# Substitutions in an antibody Fv against 2-phospho-L-lactate guanylyltransferase

The target is 2-phospho-L-lactate guanylyltransferase: MQATSYTYDPETRSGSVLLDDGTPVEFDAAAFDAGGLRLLRPGQRVRIETEGAGGSLRITLVTLQTL

The starting Fv, numbered sequentially along each chain, is: VH: EVQLVESGGGVVQPGRSLRLSCAASEFTFSDYHMHWVRQAPGKGLEWVALIRKNGDLKYYADSVKGRFTISRDNSKNTLYLQMNSLRAEDTAVYYCAREIQIDPYSGYYMDVWGQGTTVTVSS VL: EIVMTQSPAFMSATPGDKVNISCKASQDVDIDVNWYQQKPGEAAIFIIQEASKLGPGISPRFSGSGYGTDFTLTINNIESEDAAYYFCLQTFFVSNTFGGGTKVEIK

The predicted pose of the binder on its target:
């Protein structure tokens, strides 16, 4: 699933992405660390893995989208 | 001026262990992530390991994963590399390097390197 | 791990030449490629961050470009002091990877 990086805090290694419909979804340090990235910048296109649906949607991995 | 000085290199047999140290001075060591980089004789640079400033996360090149351990003692301003199960291909000059990030969204780079310590693994 | 492939492995240049060194990533690394210079028997020196951002105190004869998988270091008006090995490094992933290096000689 694709998304766009919105916020990232390098001290906590957590942040948020925007889905393509503009819906913000948060991710924690475990999801970020699983992706193996050093940092995220606002506007970067990312690949996310998720669990659940709707209001219970949870991000389990964030990494760079291969183009 | 900012300095990094590696020590602990030497000649060892395959299968043995060696511990490298990197002494830091003239900067606040605990504010910086740190790297080990090596260079085999006549070869290019190879990134070895990274440790975050508080020591909570450590990352390794696949070539050393499971055999090498990076660590730090912020109270002693010292970075370490414990090298176990040494192989001939671990023969190299080992550099420690300080990482800098100018602002939270900029990339990072290794701005200060030590002069290196030589490890030779031979039978 | 990401593989960074440099080319050429070796080049010879004449003073005043413009030299290009290529670095190709096996995966998209955005702009997170650095360049380093290393003279024999010495530690490396930082030149370029974020593909194109010149390091402090580095000659403006050096420039860089690239995004995604294709990156270039350019040395304009090359001088004899530029004879060295040059290495790219991807820093987008926690497992950093150097390119194989390019040796530049000046005639």
């Amino acid at each position: 699933m694709q998304a766009t990086s919105y916020t990232y805090d390098p001290e906590t290694r957590s942040g948020s992405v925007l889905l393509d419909d503009g819906t913000p979804v948060e991710f924690d340090a475990a999801a970020f660390d699983a992706g193996g990235l050093r940092l995220l910048r606002p506007g970067q296109r990312v690949r996310i893995e998720t669990e659940g649906a709707g209001g219970s949607l949870r991000i389990t991995l964030v990494t760079l989208q291969t183009l | 001026e900012v300095q990094l000085v590696e020590s602990g290199g030497g000649v060892v047999q395959p299968g043995r262990s060696l511990r490298l140290s990197c002494a830091a001075s003239e900067f606040t060591f605990s504010d910086y992530h740190m790297h080990w980089v090596r260079q085999a004789p006549g070869k290019g640079l190879e990134w070895v390991a990274l440790i975050r400033k508080n020591g909570d996360l450590k990352y390794y090149a696949d070539s050393v994963k499971g055999r090498f351990t990076i660590s730090r003692d912020n109270s002693k301003n010292t970075l370490y590399l414990q090298m176990n199960s040494l192989r001939a291909e671990d023969t190299a000059v080992y550099y420690c390097a300080r990482e800098i990030q100018i602002d939270p969204y900029s990339g990072y780079y290794m701005d200060v390197w030590g002069q290196g310590t030589t490890v030779t693994v031979s039978s | 791990e990401i593989v960074m492939t440099q080319s050429p492995a070796f080049m010879s240049a004449t003073p005043g030449d413009k030299v290009n060194i290529s670095c190709k990533a096996s995966q998209d690394v955005d702009i997170d490629v650095n360049w380093y210079q290393q003279k024999p028997g010495e530690a490396a020196i930082f030149i370029i961050q974020e593909a194109s951002k010149l390091g402090p105190g580095i000659s403006p004869r050096f420039s860089g470009s690239g995004y995604g998988t294709d990156f270039t270091l350019t040395i304009n008006n090359i001088e004899s002091e530029d004879a060295a090995y040059y290495f790219c490094l991807q820093t987008f992933f926690v497992s950093n990877t150097f390119g194989g290096g390019t040796k530049v000689e000046i005639k």

All structures and binding effects here are computed predictions, and experiments might show something different.

## Trial 1: H:Leu57Val and L:Val94Thr

Together, H:Leu57Val in the heavy chain and L:Val94Thr in the light chain are predicted to stabilize the complex. In CDR-H2, the leucine rests against Arg13 (target residues carry no prefix), which the shorter valine only grazes. In CDR-L3, threonine keeps the valine's backbone hydrogen bond to Gly36 and its packing against Gly36 and Arg38, while replacing a methyl group with a hydroxyl. These contacts do not explain the gain. Both substitutions are carried into the working design, the best so far and the basis for the next comparison.

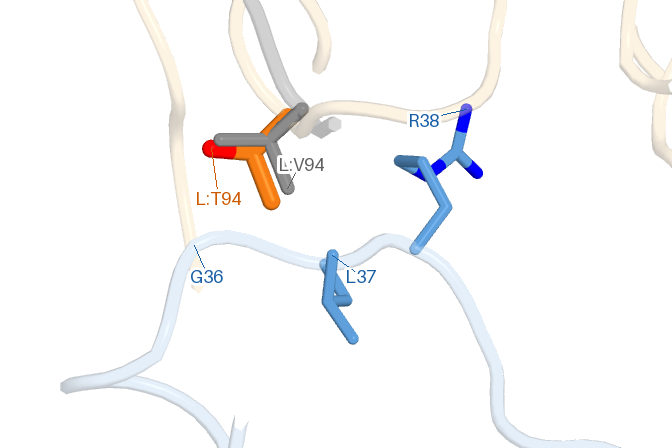
L:Val94Thr beside Gly36, Leu37 and Arg38, with the old side chain gray, the new one orange and target residues blue. Dashes in these pictures mark polar contacts in a single prediction; the discussion ignores those that don't recur across predictions.

## Trial 2: H:Val57Leu

Restoring leucine with H:Val57Leu leaves the ranking about the same. The longer side chain again lies against Arg13, while L:Thr94 loses its packing with Gly36. Since leucine and valine serve about equally, the earlier gain probably comes from L:Val94Thr. The working design keeps valine.

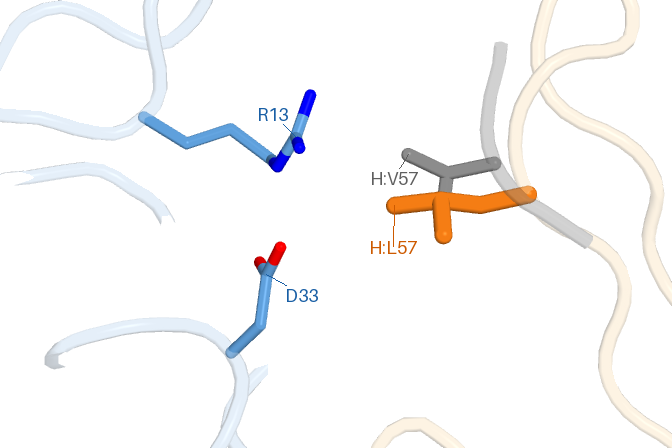
H:Val57Leu with target residues Arg13 and Asp33.

## Trial 3: H:Tyr105Asn

H:Tyr105Asn, in CDR-H3, is predicted to be harmless but offers no gain. Tyrosine lies against Tyr8, Arg41 and Pro42, and its backbone forms a hydrogen bond to Arg41. Asparagine gives up the packing and keeps the bond, which suggests that the main chain matters more here than the ring. Tyrosine stays.

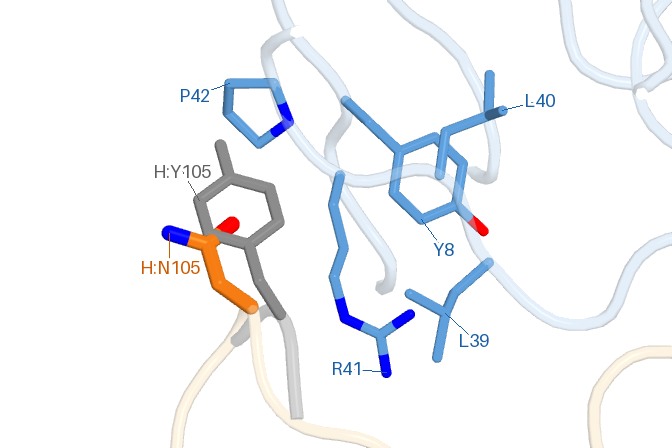
H:Tyr105Asn near target residues Tyr8, Arg41 and Pro42.

## Trial 4: H:Tyr108Phe

The H:Tyr108Phe variant is a poorer predicted binder and is set aside. This CDR-H3 tyrosine contacts both Arg38 and Leu39 in a target loop, whereas phenylalanine retains only Arg38. The packing of L:Thr94 against Gly36 also disappears. The two side chains differ only by a hydroxyl, so that group may extend the reach to Leu39 or help orient the ring.

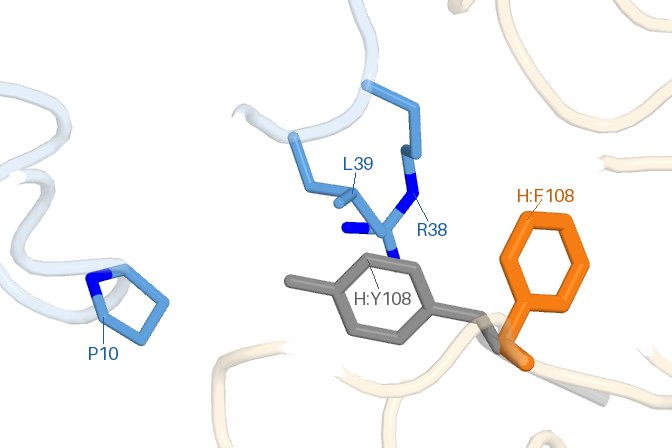
H:Tyr108Phe with target residues Pro10, Arg38 and Leu39.

## Trial 5: H:Tyr59Gln

H:Tyr59Gln is predicted to destabilize the complex. The CDR-H2 tyrosine makes only glancing contact with Arg13 and the helix residue Asp33. Glutamine has no lasting contact with the target, and L:Thr94 again loses its packing with Gly36, although that loss had no evident cost in trial 2. The ring may help support the neighboring binder loops, and it is retained.

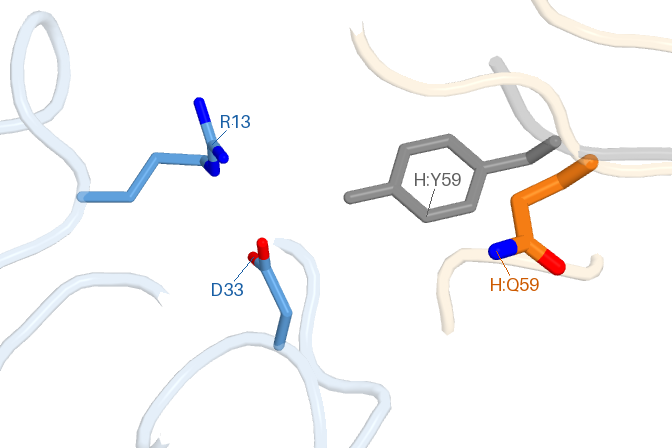
H:Tyr59Gln alongside Arg13 and Asp33 of the target.

## Trial 6: L:Phe93Leu

With L:Phe93Leu in CDR-L3, the design ranks about level. Phenylalanine sits against the hydrophobic Leu37 and Leu67, while leucine merely brushes Gly36, Leu37 and Arg38. Elsewhere, L:Asp28 gains contact with Thr66, H:Arg52 approaches the like-charged Arg38, and L:Thr94 loses its packing with Gly36. Gains and losses may offset each other, and the substitution is not adopted.

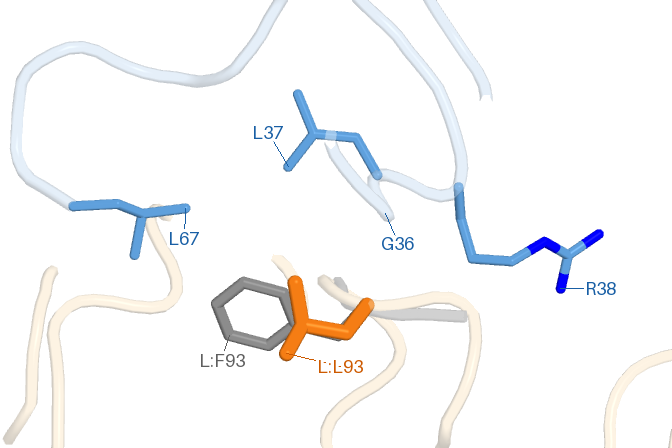
L:Phe93Leu with target residues Gly36, Leu37, Arg38 and Leu67.

## Trial 7: L:Asp32Glu

L:Asp32Glu, in CDR-L1, is predicted to be harmful. Both acids form a salt bridge with Arg41, so the contacts alone do not account for the difference. Glutamate's extra methylene adds length and flexibility, which may be a liability where aspartate already reaches its partner. The working design keeps aspartate.

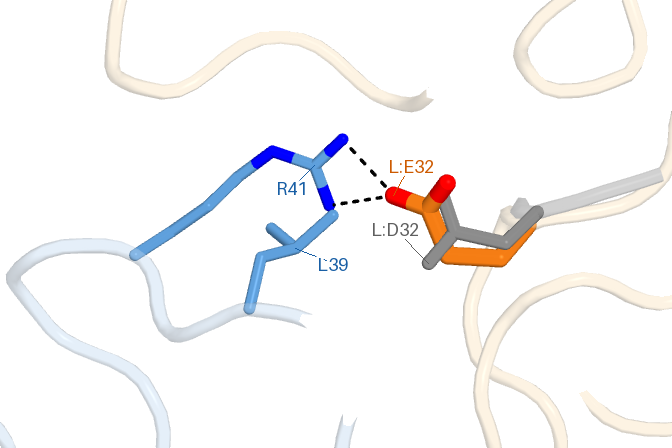
L:Asp32Glu beside target residues Leu39 and Arg41.

## Trial 8: H:Asn54Asp

The prediction for H:Asn54Asp is neutral, and asparagine remains. Neither residue at this CDR-H2 position contacts the target consistently. The nearby H:Asp56 loses its salt bridge with Arg13 at no clear cost, which suggests that this bridge contributes little or that the added negative charge compensates for it.

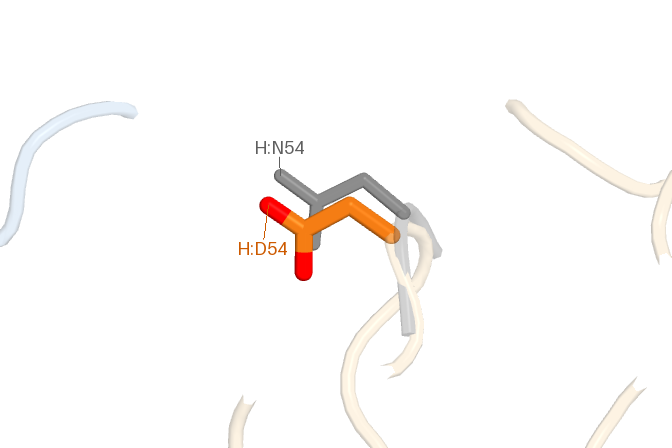
H:Asn54Asp, with no target residue close enough to be drawn.

## Trial 9: L:Phe93Tyr

L:Phe93Tyr ranks about the same as the working design and is not kept. Tyrosine preserves the contact with Leu37 but loses the one with Leu67. As with leucine at this position, giving up Leu67 appears to be tolerable.

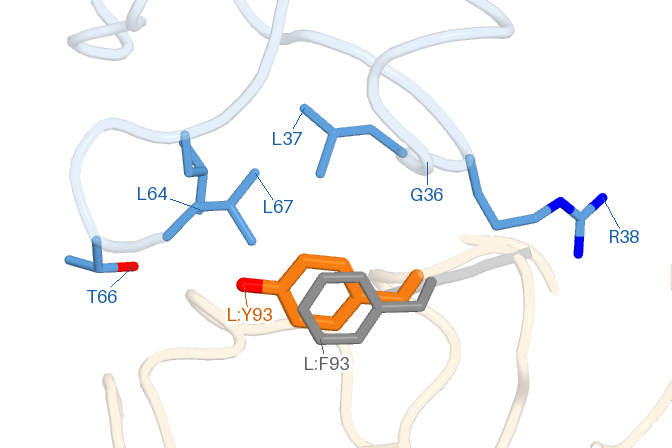
L:Phe93Tyr among target residues including Leu37, Leu64 and Leu67.

## Trial 10: L:Asp30Gln

L:Asp30Gln gives a better predicted binder. The CDR-L1 aspartate forms a salt bridge with Arg41. Glutamine instead makes a hydrogen bond to Gln44 and rests against Leu64, both in target strands. Arg41 has other acidic partners in L:Asp32 and L:Glu50, so a plausible reading is that a redundant charge is exchanged for a longer, neutral side chain that engages more of the surface. The substitution joins the working design.

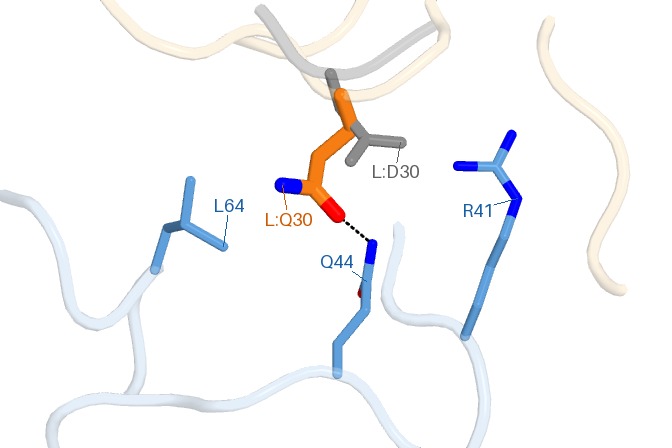
L:Asp30Gln with target residues Arg41, Gln44 and Leu64.

## Trial 11: H:Tyr105Arg

H:Tyr105Arg is predicted to be neither helpful nor harmful, so tyrosine stays. Arginine keeps the backbone hydrogen bond to Arg41 and the contact with Pro42, but loses the packing against Tyr8 and Arg41. Aromatic, small polar and positively charged side chains all fare similarly here, as expected if the shared backbone bond is the main contribution.

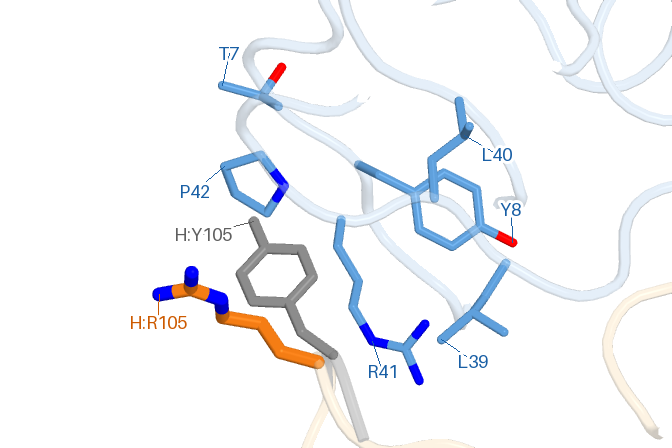
H:Tyr105Arg near target residues Tyr8, Arg41 and Pro42.

## Trial 12: H:Tyr108Gln

The design ranks lower with H:Tyr108Gln, which is discarded. Like phenylalanine, glutamine holds on to Arg38 but loses Leu39. In addition, the hydrogen bond from L:Gln30 to Gln44 disappears and H:Arg52 comes close to Arg38. Neither a plain ring nor a polar chain replaces tyrosine, possibly because neither spans both Arg38 and Leu39.

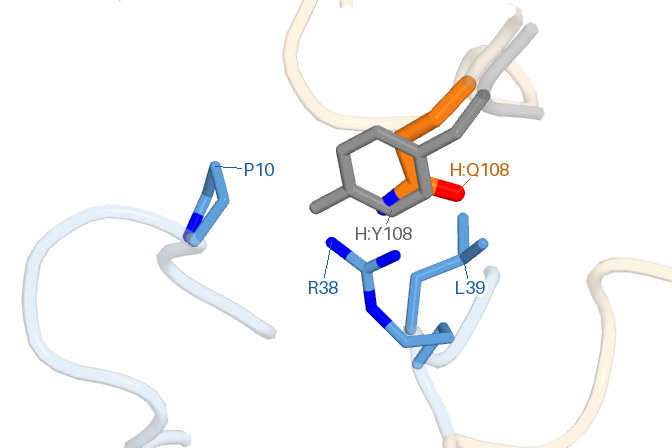
H:Tyr108Gln with target residues Pro10, Arg38 and Leu39.

## Trial 13: L:Asp32Ser

L:Asp32Ser is predicted to destabilize the complex. The salt bridge with Arg41 becomes a hydrogen bond from an uncharged hydroxyl. H:Tyr105 also loses its packing against Arg41, L:Gln30 loses its bond to Gln44, and H:Arg52 nears Arg38. Taken with the glutamate result, this suggests that the position needs both a negative charge and a short side chain. Aspartate is retained.

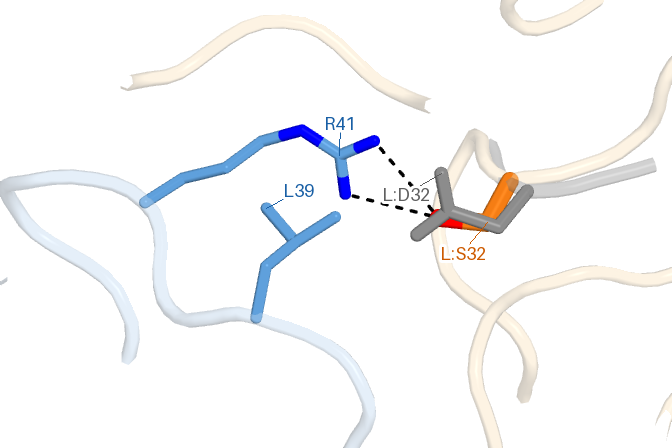
L:Asp32Ser beside target residues Leu39 and Arg41.

## Trial 14: H:Leu50Val and H:Arg52Lys

Combining H:Leu50Val and H:Arg52Lys in CDR-H2 gives a far poorer predicted binder. Leucine lies against Arg38, but the shorter valine makes no lasting target contact. H:Arg52 donates a hydrogen bond to the backbone of Pro10 and rests against Arg13 despite their like charges. Lysine loses both interactions and sits near the positive charges of Arg13 and Arg38.

The H:Asp56 bridge to Arg13 and the L:Gln30 bond to Gln44 are also lost, although H:Tyr59 gains contact with Arg38. The pair seems to remove favorable contacts while leaving repulsion in place, but neither substitution can be blamed alone. Both are dropped.

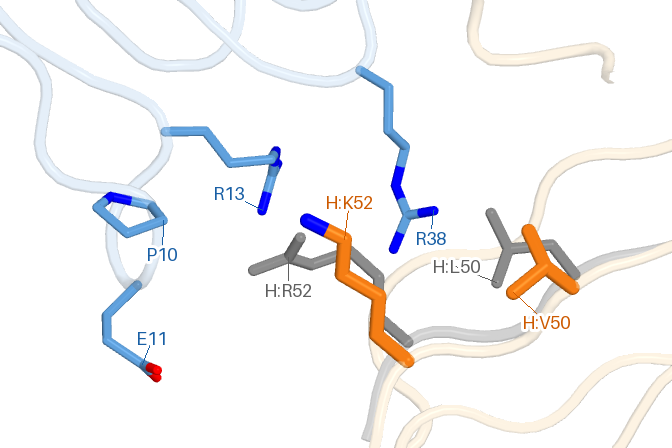
H:Arg52Lys and H:Leu50Val with target residues Pro10, Glu11, Arg13 and Arg38.

## Trial 15: L:Asn96Tyr

L:Asn96Tyr, in CDR-L3, leaves the ranking essentially unchanged. Asparagine only skims Arg38, whereas tyrosine lies against it and forms a hydrogen bond to it. However, H:Arg52 now sits near Arg38 and L:Thr94 loses its packing with Gly36, which may cancel the benefit. Added contacts do not guarantee a better design, and asparagine stays.

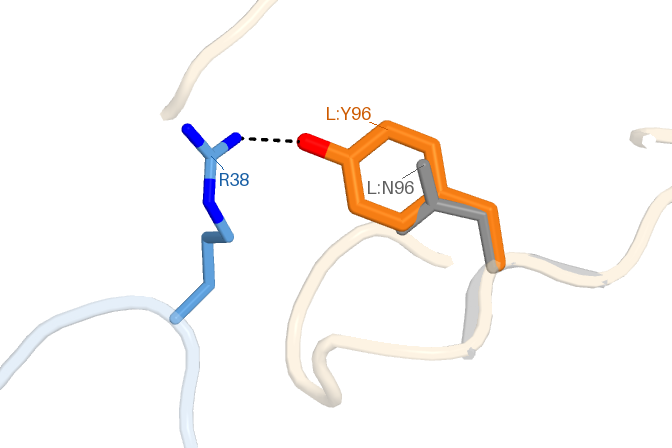
L:Asn96Tyr next to Arg38 of the target.

## Trial 16: H:Pro104Lys

H:Pro104Lys is predicted to be helpful and enters the working design. Both residues at this CDR-H3 position rest against Pro10, and the only other change is that L:Thr94 loses its packing with Arg38. The contacts therefore do not explain the gain. Proline restricts the backbone, so replacing it might let the loop settle more comfortably.

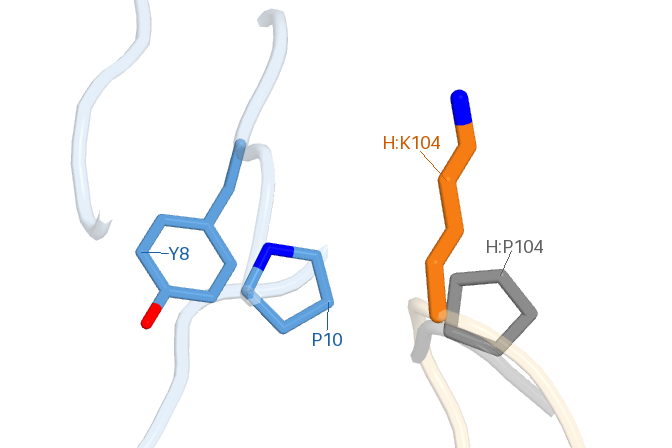
H:Pro104Lys with target residues Tyr8 and Pro10.

## Trial 17: H:Leu50Lys and L:Phe93Ile

H:Leu50Lys and L:Phe93Ile together are predicted to destabilize the complex severely, and neither is kept. Lysine replaces leucine's packing against Arg38 with a like charge nearby. Isoleucine trades phenylalanine's packing against Leu37 and Leu67 for faint contact with those residues, Gly36 and Arg38. Packing is also lost between H:Tyr105 and Tyr8, L:Asp28 and Leu64, and L:Ile31 and Arg41. Repulsion from Arg38 is a plausible cause, since L:Phe93 tolerates other single substitutions, but neither change is tested alone.

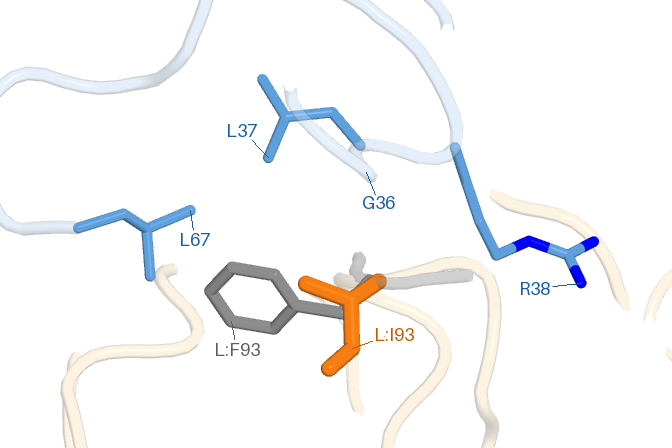
L:Phe93Ile with target residues Gly36, Leu37, Arg38 and Leu67.

## Trial 18: H:Val57Ile and L:Phe93Leu

The variant carrying H:Val57Ile and L:Phe93Leu ranks lower. Isoleucine makes fuller contact with Arg13 than valine does, while leucine again gives up the ring's packing against Leu37 and Leu67. L:Thr94 shifts its packing from Gly36 to Arg38, L:Asp28 leaves Leu64, and L:Gln30 loses its bond to Gln44. L:Phe93Leu alone is predicted to be harmless in trial 6, so the cost could come from the isoleucine, the combination or the substitutions adopted since. The working design is unchanged.

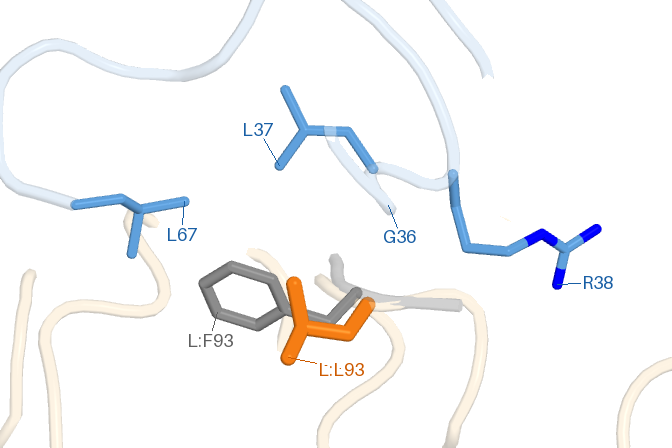
L:Phe93Leu near Gly36, Leu37, Arg38 and Leu67 of the target.

## The design with H:Leu57Val, H:Pro104Lys, L:Asp30Gln and L:Val94Thr

The best design overall is the one from trial 16. It ranks far higher than the starting Fv, and its interface is predicted with confidence.

Its sequence is: VH: EVQLVESGGGVVQPGRSLRLSCAASEFTFSDYHMHWVRQAPGKGLEWVALIRKNGDVKYYADSVKGRFTISRDNSKNTLYLQMNSLRAEDTAVYYCAREIQIDKYSGYYMDVWGQGTTVTVSS VL: EIVMTQSPAFMSATPGDKVNISCKASQDVQIDVNWYQQKPGEAAIFIIQEASKLGPGISPRFSGSGYGTDFTLTINNIESEDAAYYFCLQTFFTSNTFGGGTKVEIK

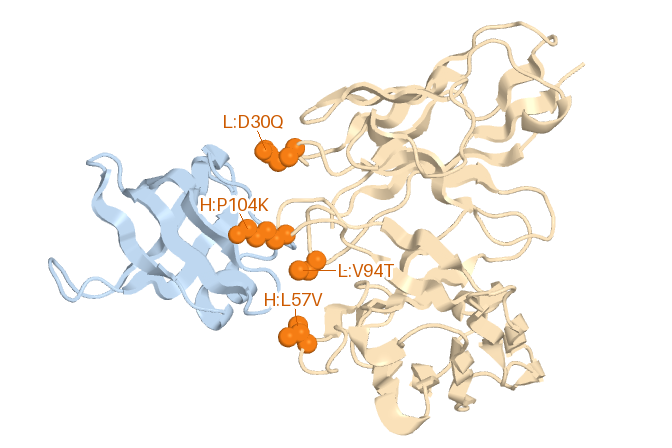
The whole final complex, with the target pale blue, the binder pale orange and the side chains that differ from the start as orange spheres.

The predictions favor a binder built around the target loop from Gly36 to Pro42, especially its arginines. Arg41 pairs with L:Asp32 and L:Glu50 and lies against L:Ile31, with the short acid at L:32 preferred over glutamate or serine. Arg38 pairs with H:Glu99 and is flanked by H:Leu50 and H:Tyr108, whose tyrosine also reaches Leu39. Backbone hydrogen bonds from L:Phe92, L:Thr94 and H:Tyr105 secure the same loop, while L:Phe92 and L:Phe93 cover the hydrophobic patch of Leu37, Leu64 and Leu67. On another target loop, H:Arg52 bonds to Pro10, H:Lys53 pairs with Glu11, and H:Asp56 pairs with Arg13. Several of these residues, including H:Glu99, L:Glu50 and L:Phe92, are never varied, so their importance is inferred from the modelled structure alone.

Around this core, the predictions favor glutamine over aspartate at L:30, lysine over proline at H:104, and probably threonine over valine at L:94. Positions H:54, H:57, H:105, L:93 and L:96 accept the single substitutions tried, though that tolerance may not extend to combinations. The predictions argue against replacing L:Asp32, H:Tyr59 or H:Tyr108. They argue most strongly against the paired changes that remove H:Leu50 and bring a lysine close to Arg38.